Biochemist: The target is carbon monoxide dehydrogenase from Alphaproteobacteria: MEFSGSSRLRADRAAVWEALNDPAVLQACIPGCERFEHTGEGLYAIEVGGRIGPIKALFTGSIRLVELDTARTYRLEGEGSGGVAGMAKGIADVQLDDMAGGTELAYAITAVTDGPIARFGAKMMTGTARRFTERFFDALAEHLGGKLEQASEG

The starting design is a 69-residue minibinder: GPSPLAEAIASLVGSGNSFIGIILYEYMPEDPTEEMEKVLAEIAEAAKKGDKKKLEEAIDKLAELIEQQ

Structure prediction before any mutation:
Amino acid sequence: MEFSGSSRLRADRAAVWEALNDPAVLQACIPGCERFEHTGEGLYAIEVGGRIGPIKALFTGSIRLVELDTARTYRLEGEGSGGVAGMAKGIADVQLDDMAGGTELAYAITAVTDGPIARFGAKMMTGTARRFTERFFDALAEHLGGKLEQASEG
Amino acid sequence: GPSPLAEAIASLVGSGNSFIGIILYEYMPEDPTEEMEKVLAEIAEAAKKGDKKKLEEAIDKLAELIEQQ
């Protein structure tokens, strides 16, 4: 499963980078995040509340934040906790580039599923993961003062 | 009582398998067959007991049944 997207942010690259490395900001931007606890170097335990249809659910997991190139590239490695080990692992690669009036943030998501769950097809998993990812980056943009307006031609 | 799908999802959530629960909810057909419902009951039981091997086997069986539709 792979997907990507981008956003044009008003904040400069240093401010975007600072936000991406701030655990309080990350917790505030993750939809439904109830726990974001430091457990080791760059490692966090997370708990996210949500719903599966009418059923209230708690999603648990861990993430590792990795700075690949300071102020330019950043990796988030995630793993969902659960009974079927290794079923939900993901990598989010983020690239920041300067632009007129702010920063262009580009992201690429790669998720690896293993065992029986992989048979259920990547499209449904991609849709859910894409919506969650979009909400995260929208919240991050709002925290950083918003997105640049899309310029019309002219 | 609750449907076999709802019971399986609740058991998966209660046993720390919420990611599997959301996938089943989104992937299951509207009219599951009797065999699918039997396997959903197997999933619910395995999840409640913490039986990881039975849970994997039941999920694999359900996936096969769905692929045959």

Where do they meet?

Structural biologist: Binder helix 2 lies against a largely hydrophobic target surface that includes I52, F59, I117, F120 and M125. Binder helix 1 reaches target I55, and helix 4 covers target V84, P116, R119 and F120. All structures and binding outcomes here are computed, without experimental support.

Biochemist: That design is our parent sequence until a variant improves on it. With E56D, is binding tightened or loosened?

Structural biologist: Neither, by the prediction. The shorter acid on helix 4 keeps target P116 and lets go of target V84. Binder K52 picks up V84, which may compensate.

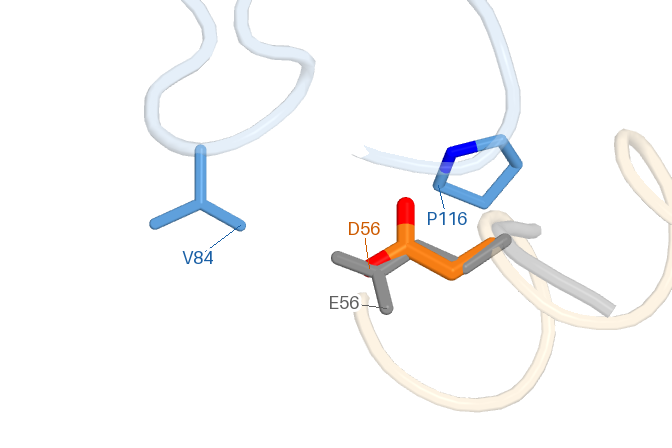
E56D beside target V84 and P116, with the old side chain gray, the new one orange and target residues blue. Each close-up shows one of several predicted models, with close polar atoms joined by dashes; a bond that most other predictions lack is treated as absent in the text.

Biochemist: E26W/E67Y would impair recognition of the target. True?

Structural biologist: True, predicted recognition is badly impaired. Binder E26 makes a hydrogen bond to target T128 and a salt bridge to R131, while binder E67 only grazes target R119. Tryptophan cannot keep that bridge, but the variant has no reliable pose, so the cause is uncertain.

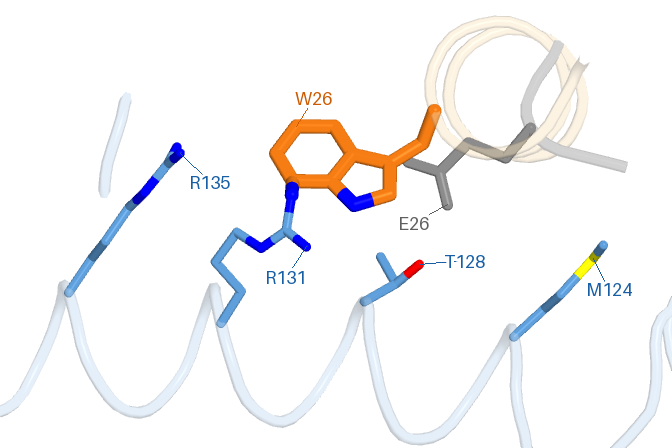
E26W with target M124, T128, R131 and R135.

Biochemist: Does I23R make the binder stickier?

Structural biologist: No, it is modelled as about equally sticky. Arginine keeps isoleucine's contacts with target I117, F120 and M125 and adds a hydrogen bond to the G121 backbone. Its long aliphatic stem probably stands in for isoleucine.

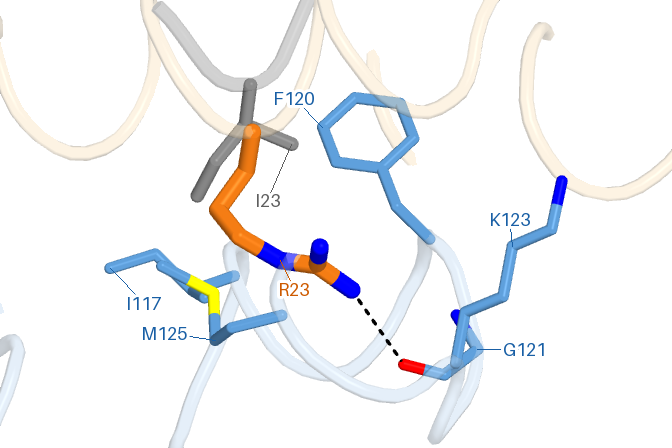
I23R among target I117, F120, G121 and M125.

Biochemist: Is E64D likely to harm binding?

Structural biologist: No, it is predicted to be neutral. The glutamate on helix 4 hardly reaches target R119, whereas aspartate forms a salt bridge with it. Ion pairs must compete with water, which may explain the lack of gain.

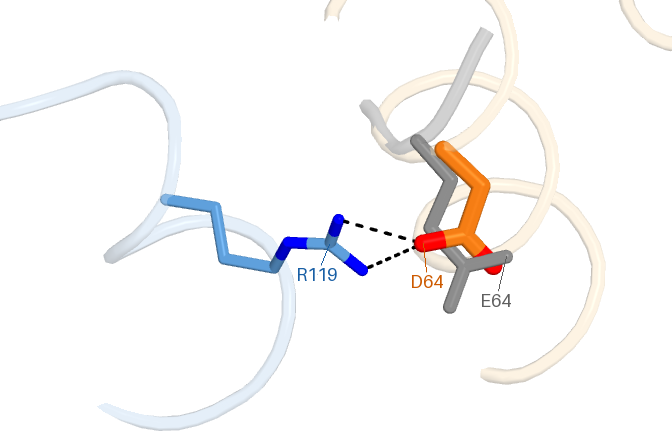
E64D beside target R119.

Biochemist: What consequence does F19L/Y25K/Y27N have?

Structural biologist: Predicted binding becomes far weaker. Helix 2 loses three rings: F19 against target F59, Y25 against target I52, and Y27 against target F120 and M124. That may strip away too much hydrophobic surface, though the variant cannot be placed with confidence.

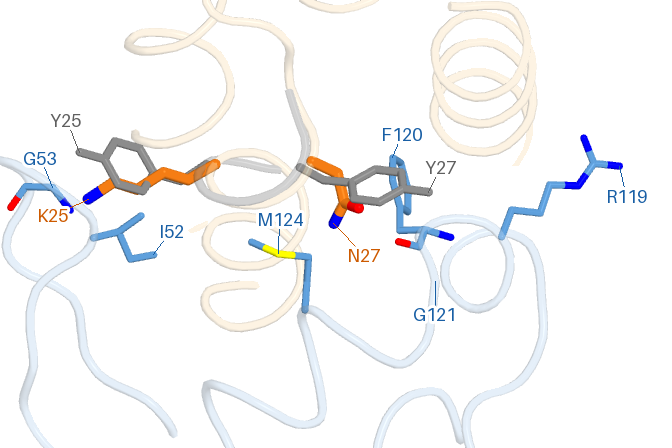
Y27N and Y25K laid onto the parent's pose, with target I52, G53, F120 and M124.

Biochemist: With D60W, is binding tightened or loosened?

Structural biologist: Loosened, as modelled. Binder D60 pairs with target R119, and tryptophan replaces that charge with bulk. Either change could matter, and no dependable pose emerges to distinguish them.

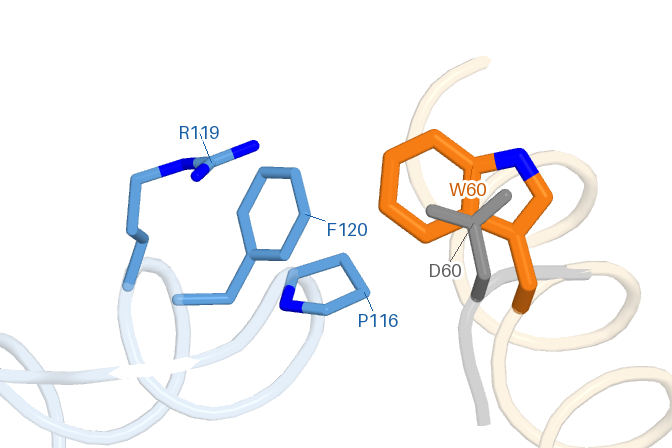
D60W near target P116, R119 and F120.

Biochemist: Y27N/K52A would impair recognition. True?

Structural biologist: Not true; predicted recognition stays steady. Asparagine still touches target F120, but gives up tyrosine's hydrogen bond to that backbone and its contact with M124. Binder K52 only brushes target G83, so alanine seems to have little to lose in this pose.

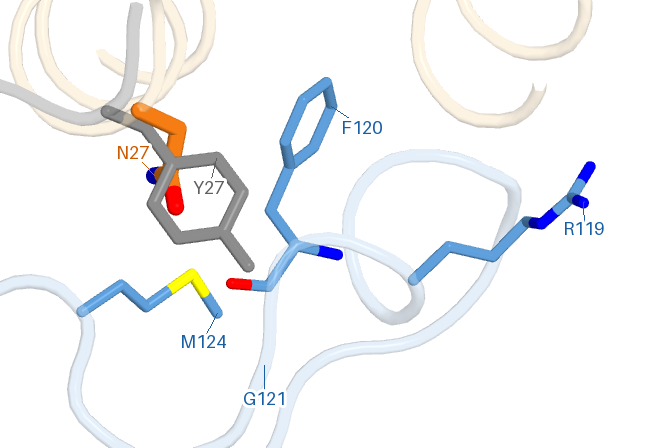
Y27N with target R119, F120, G121 and M124.

Biochemist: Does A10E/Y27N make the binder stickier?

Structural biologist: Yes, stickier by prediction, and it becomes the parent sequence. On helix 1, glutamate rests against target I55, which alanine scarcely reaches. Binder N27 touches both target F120 and M124, without tyrosine's backbone hydrogen bond. The longer reach at position 10 may help, but neither mutation is tested alone.

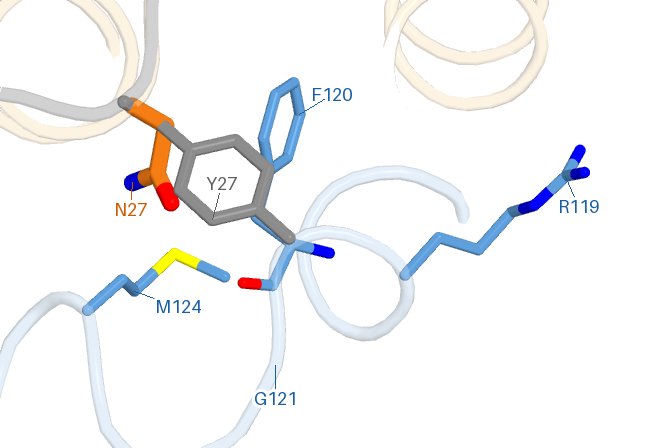
Y27N beside target R119, F120, G121 and M124.

Biochemist: Is S18G/E56D/D60E likely to be harmful?

Structural biologist: Yes, harm is predicted. Glycine loses serine's hydrogen bond to the target L58 backbone and most of its contact with F59. Binder D56 leaves target V84, while binder E60 preserves the bridge to target R119. E56D alone is neutral in the starting design, so the other mutations, or the combination, may be responsible.

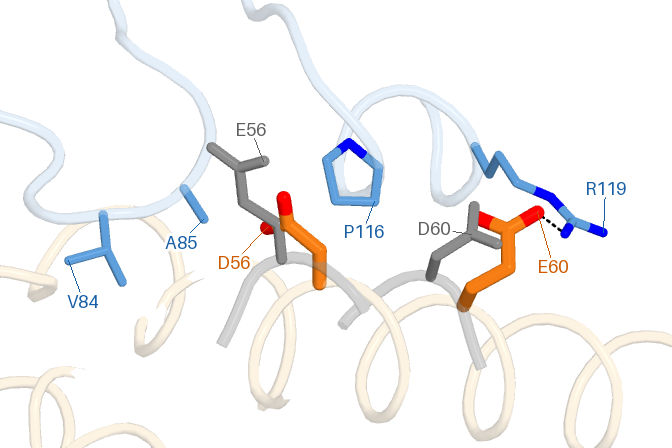
E56D and D60E with target V84, A85, P116 and R119.

Biochemist: What does S18G/I22F/A63V do to binding?

Structural biologist: Predicted binding becomes far stronger, making this the parent sequence. Where binder I22 touches target I52 and F59, phenylalanine spans target L58, F59, T128 and F132. Glycine again gives up serine's hydrogen bond, and valine keeps target F120 but leaves R119. The pose shifts, and binder N17 gains a hydrogen bond to the target A85 backbone. The larger ring plausibly fills this hydrophobic patch better, though the credit belongs to the three mutations together.

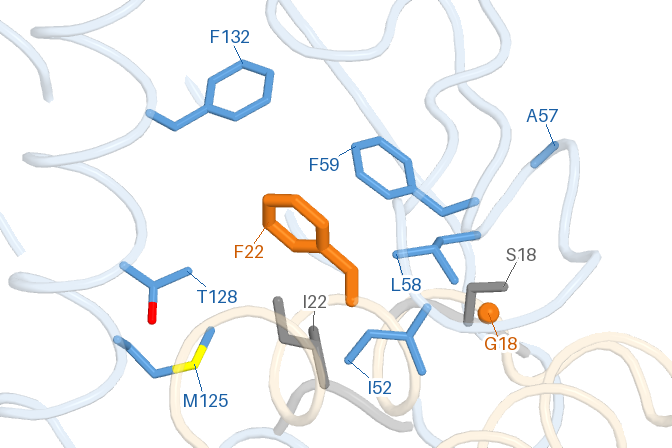
I22F and S18G among target I52, L58, F59, T128 and F132.

Biochemist: With K52E, is binding tightened or loosened?

Structural biologist: Greatly loosened, in the prediction. Binder K52 now lies against target V84 and P116, and glutamate retains only P116. Lysine's longer stem or positive charge may matter in the shifted pose, but the contacts do not fully explain so large a drop.

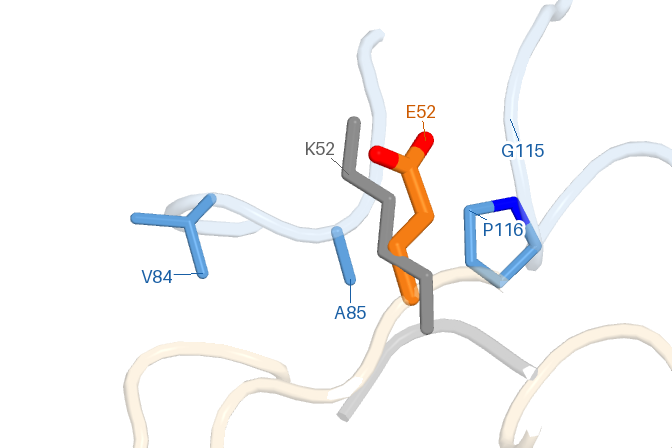
K52E near target V84, A85, G115 and P116.

Biochemist: K52Y/E56W/I66S would impair recognition. True?

Structural biologist: True, severe impairment is expected. Tryptophan extends glutamate's reach to target V84, A85 and F120, yet tyrosine loses target P116 and serine nearly abandons target M124. Binder N17 also loses its hydrogen bond to target A85. The added bulk apparently cannot offset those losses.

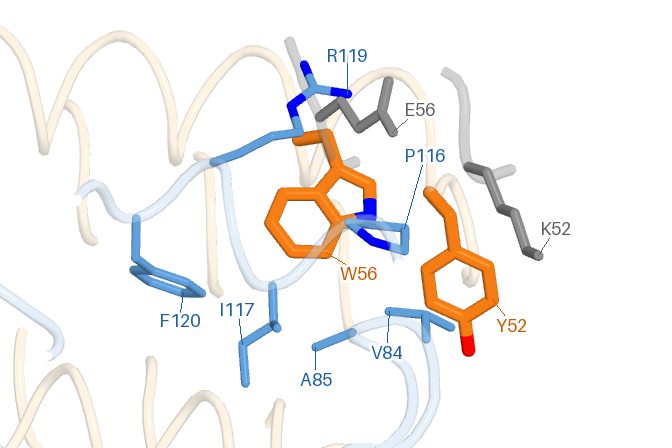
E56W and K52Y with target V84, A85, P116, R119 and F120.

Biochemist: Does F19L make the binder stickier?

Structural biologist: No, about equally sticky, as computed. Leucine keeps target F59 and I117 while dropping S81 and A88. A smaller hydrophobic side chain seems sufficient at this spot on helix 2.

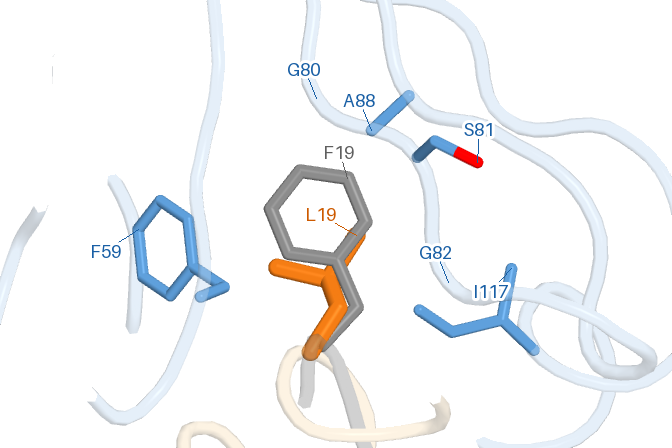
F19L among target F59, S81, A88 and I117.

Biochemist: Is E26Y/G50V/K52F likely to be harmful?

Structural biologist: Yes, it is predicted to be very harmful. Tyrosine trades glutamate's salt bridge to target R135 for a hydrogen bond. Valine, in a binder loop, settles against target V84, and phenylalanine keeps lysine's contacts with target V84 and P116. Since packing largely survives, the lost charges are plausible culprits.

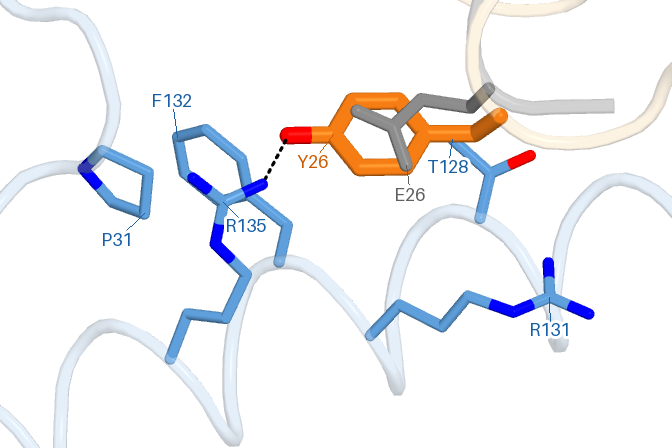
E26Y with target T128, R131, F132 and R135.

Biochemist: What consequence does Y25V/I66Y have?

Structural biologist: Modelled binding becomes weaker. Binder Y25 covers target G50, R51, I52 and L58 and hydrogen-bonds to the R51 backbone, whereas valine reaches only I52. Binder position 66 touches target M124 either way, so the loss more likely arises at 25.

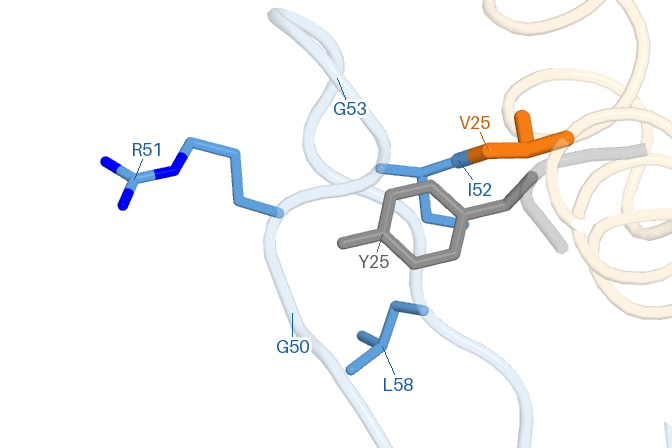
Y25V beside target G50, R51, I52 and L58.

Biochemist: With N27T, is binding tightened or loosened?

Structural biologist: Sharply loosened, by the prediction. Both side chains touch target M124, but in this parent asparagine also hydrogen-bonds to target T128 and R131. Threonine makes neither bond, probably because its shorter, branched side chain cannot match the amide's reach.

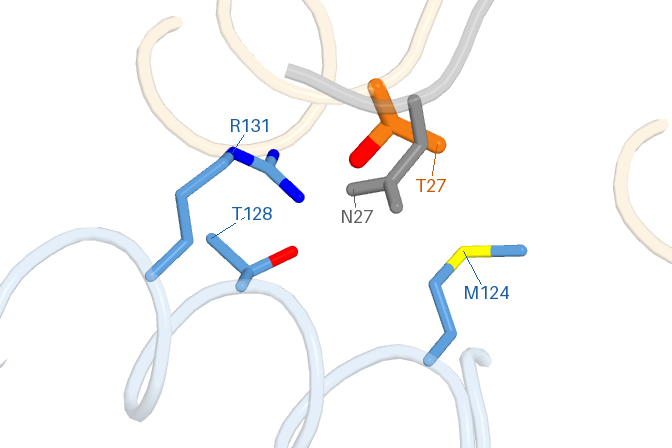
N27T with target M124, T128 and R131.

Biochemist: F22I/D60A/V63E would impair recognition. True?

Structural biologist: True, predicted recognition suffers greatly. The mutations remove the ring against target F59 and F132, delete a salt bridge to target R119, and put an acid where valine meets target F120. Each could hurt, but no trustworthy pose shows how.

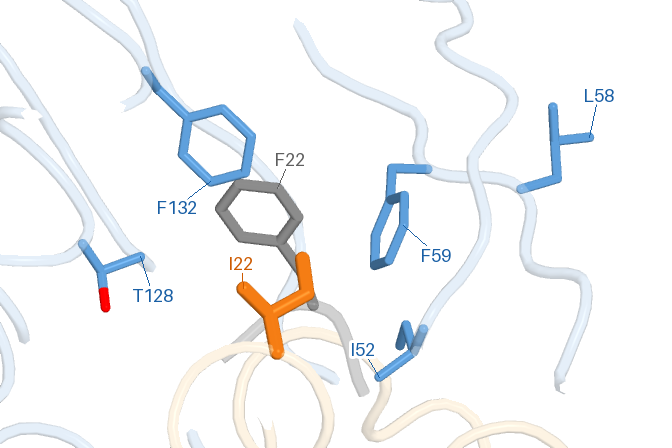
F22I among target I52, L58, F59, T128 and F132.

Biochemist: Does G16H/Y25G make the binder stickier?

Structural biologist: No, far less sticky, as modelled. Histidine in the binder loop only skims target S81, G82 and G83, as glycine does. Removing the side chain at 25 erases its hydrogen bond and nearly all its packing around target R51 and I52. Glycine may also destabilize helix 2.

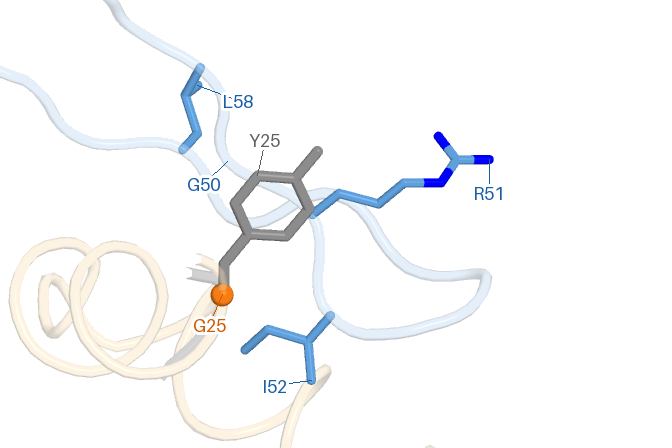
Y25G near target G50, R51, I52 and L58.

Biochemist: Is I20L likely to be harmful?

Structural biologist: No, it is predicted to help, and it is carried forward. Leucine on helix 2 keeps target A85 and F120 and adds I117. Binder N17 also settles against target A85, although binder Y25 loses target G50 and L58. Branching farther from the backbone may fit this hydrophobic patch better.

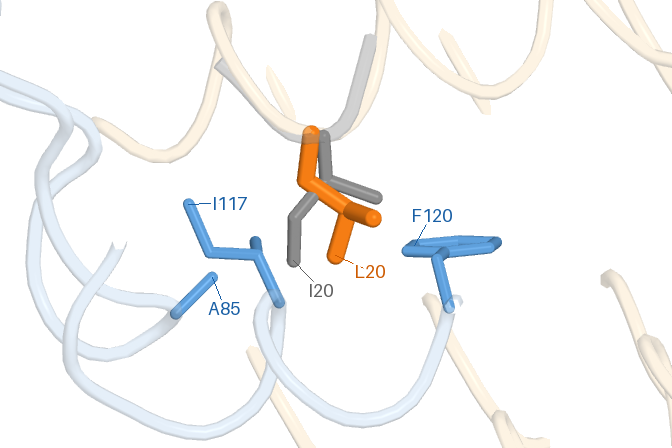
I20L with target A85, I117 and F120.

Biochemist: Which design is best overall?

Structural biologist: The one carrying A10E/S18G/I20L/I22F/Y27N/A63V. Its interface is confidently modelled, and it is predicted to bind far better than the start: GPSPLAEAIESLVGSGNGFLGFILYENMPEDPTEEMEKVLAEIAEAAKKGDKKKLEEAIDKLVELIEQQ

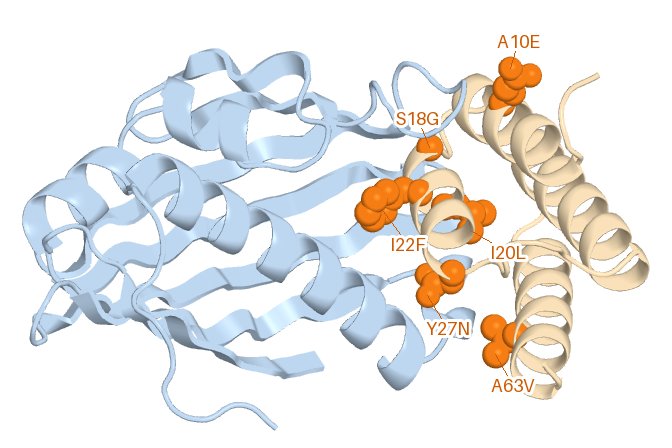
The final complex, with the target pale blue, the binder pale orange and side chains that differ from the start as orange spheres.

Biochemist: So what does this target want from a binder?

Structural biologist: The predictions favor a hydrophobic face on helix 2: an aromatic ring at 22 against target L58, F59 and F132, leucine at 20, and tyrosine at 25 beside target I52. Position 19 accepts phenylalanine or leucine, and 23 accepts isoleucine or, in the starting design, arginine. Next to that face, they favor binder E26 and N27 as polar partners for target T128, R131 and R135.

On helix 4, they favor lysine at 52 over target V84 and P116, an acid at 60 for target R119, and nonpolar side chains at 59, 63 and 66 along target F120 and M124. They argue against threonine at 27, glutamate at 52 and tryptophan at 60. Judging from combined mutations, shrinking 22 or 25 and replacing the acid at 26 with a ring are also best avoided.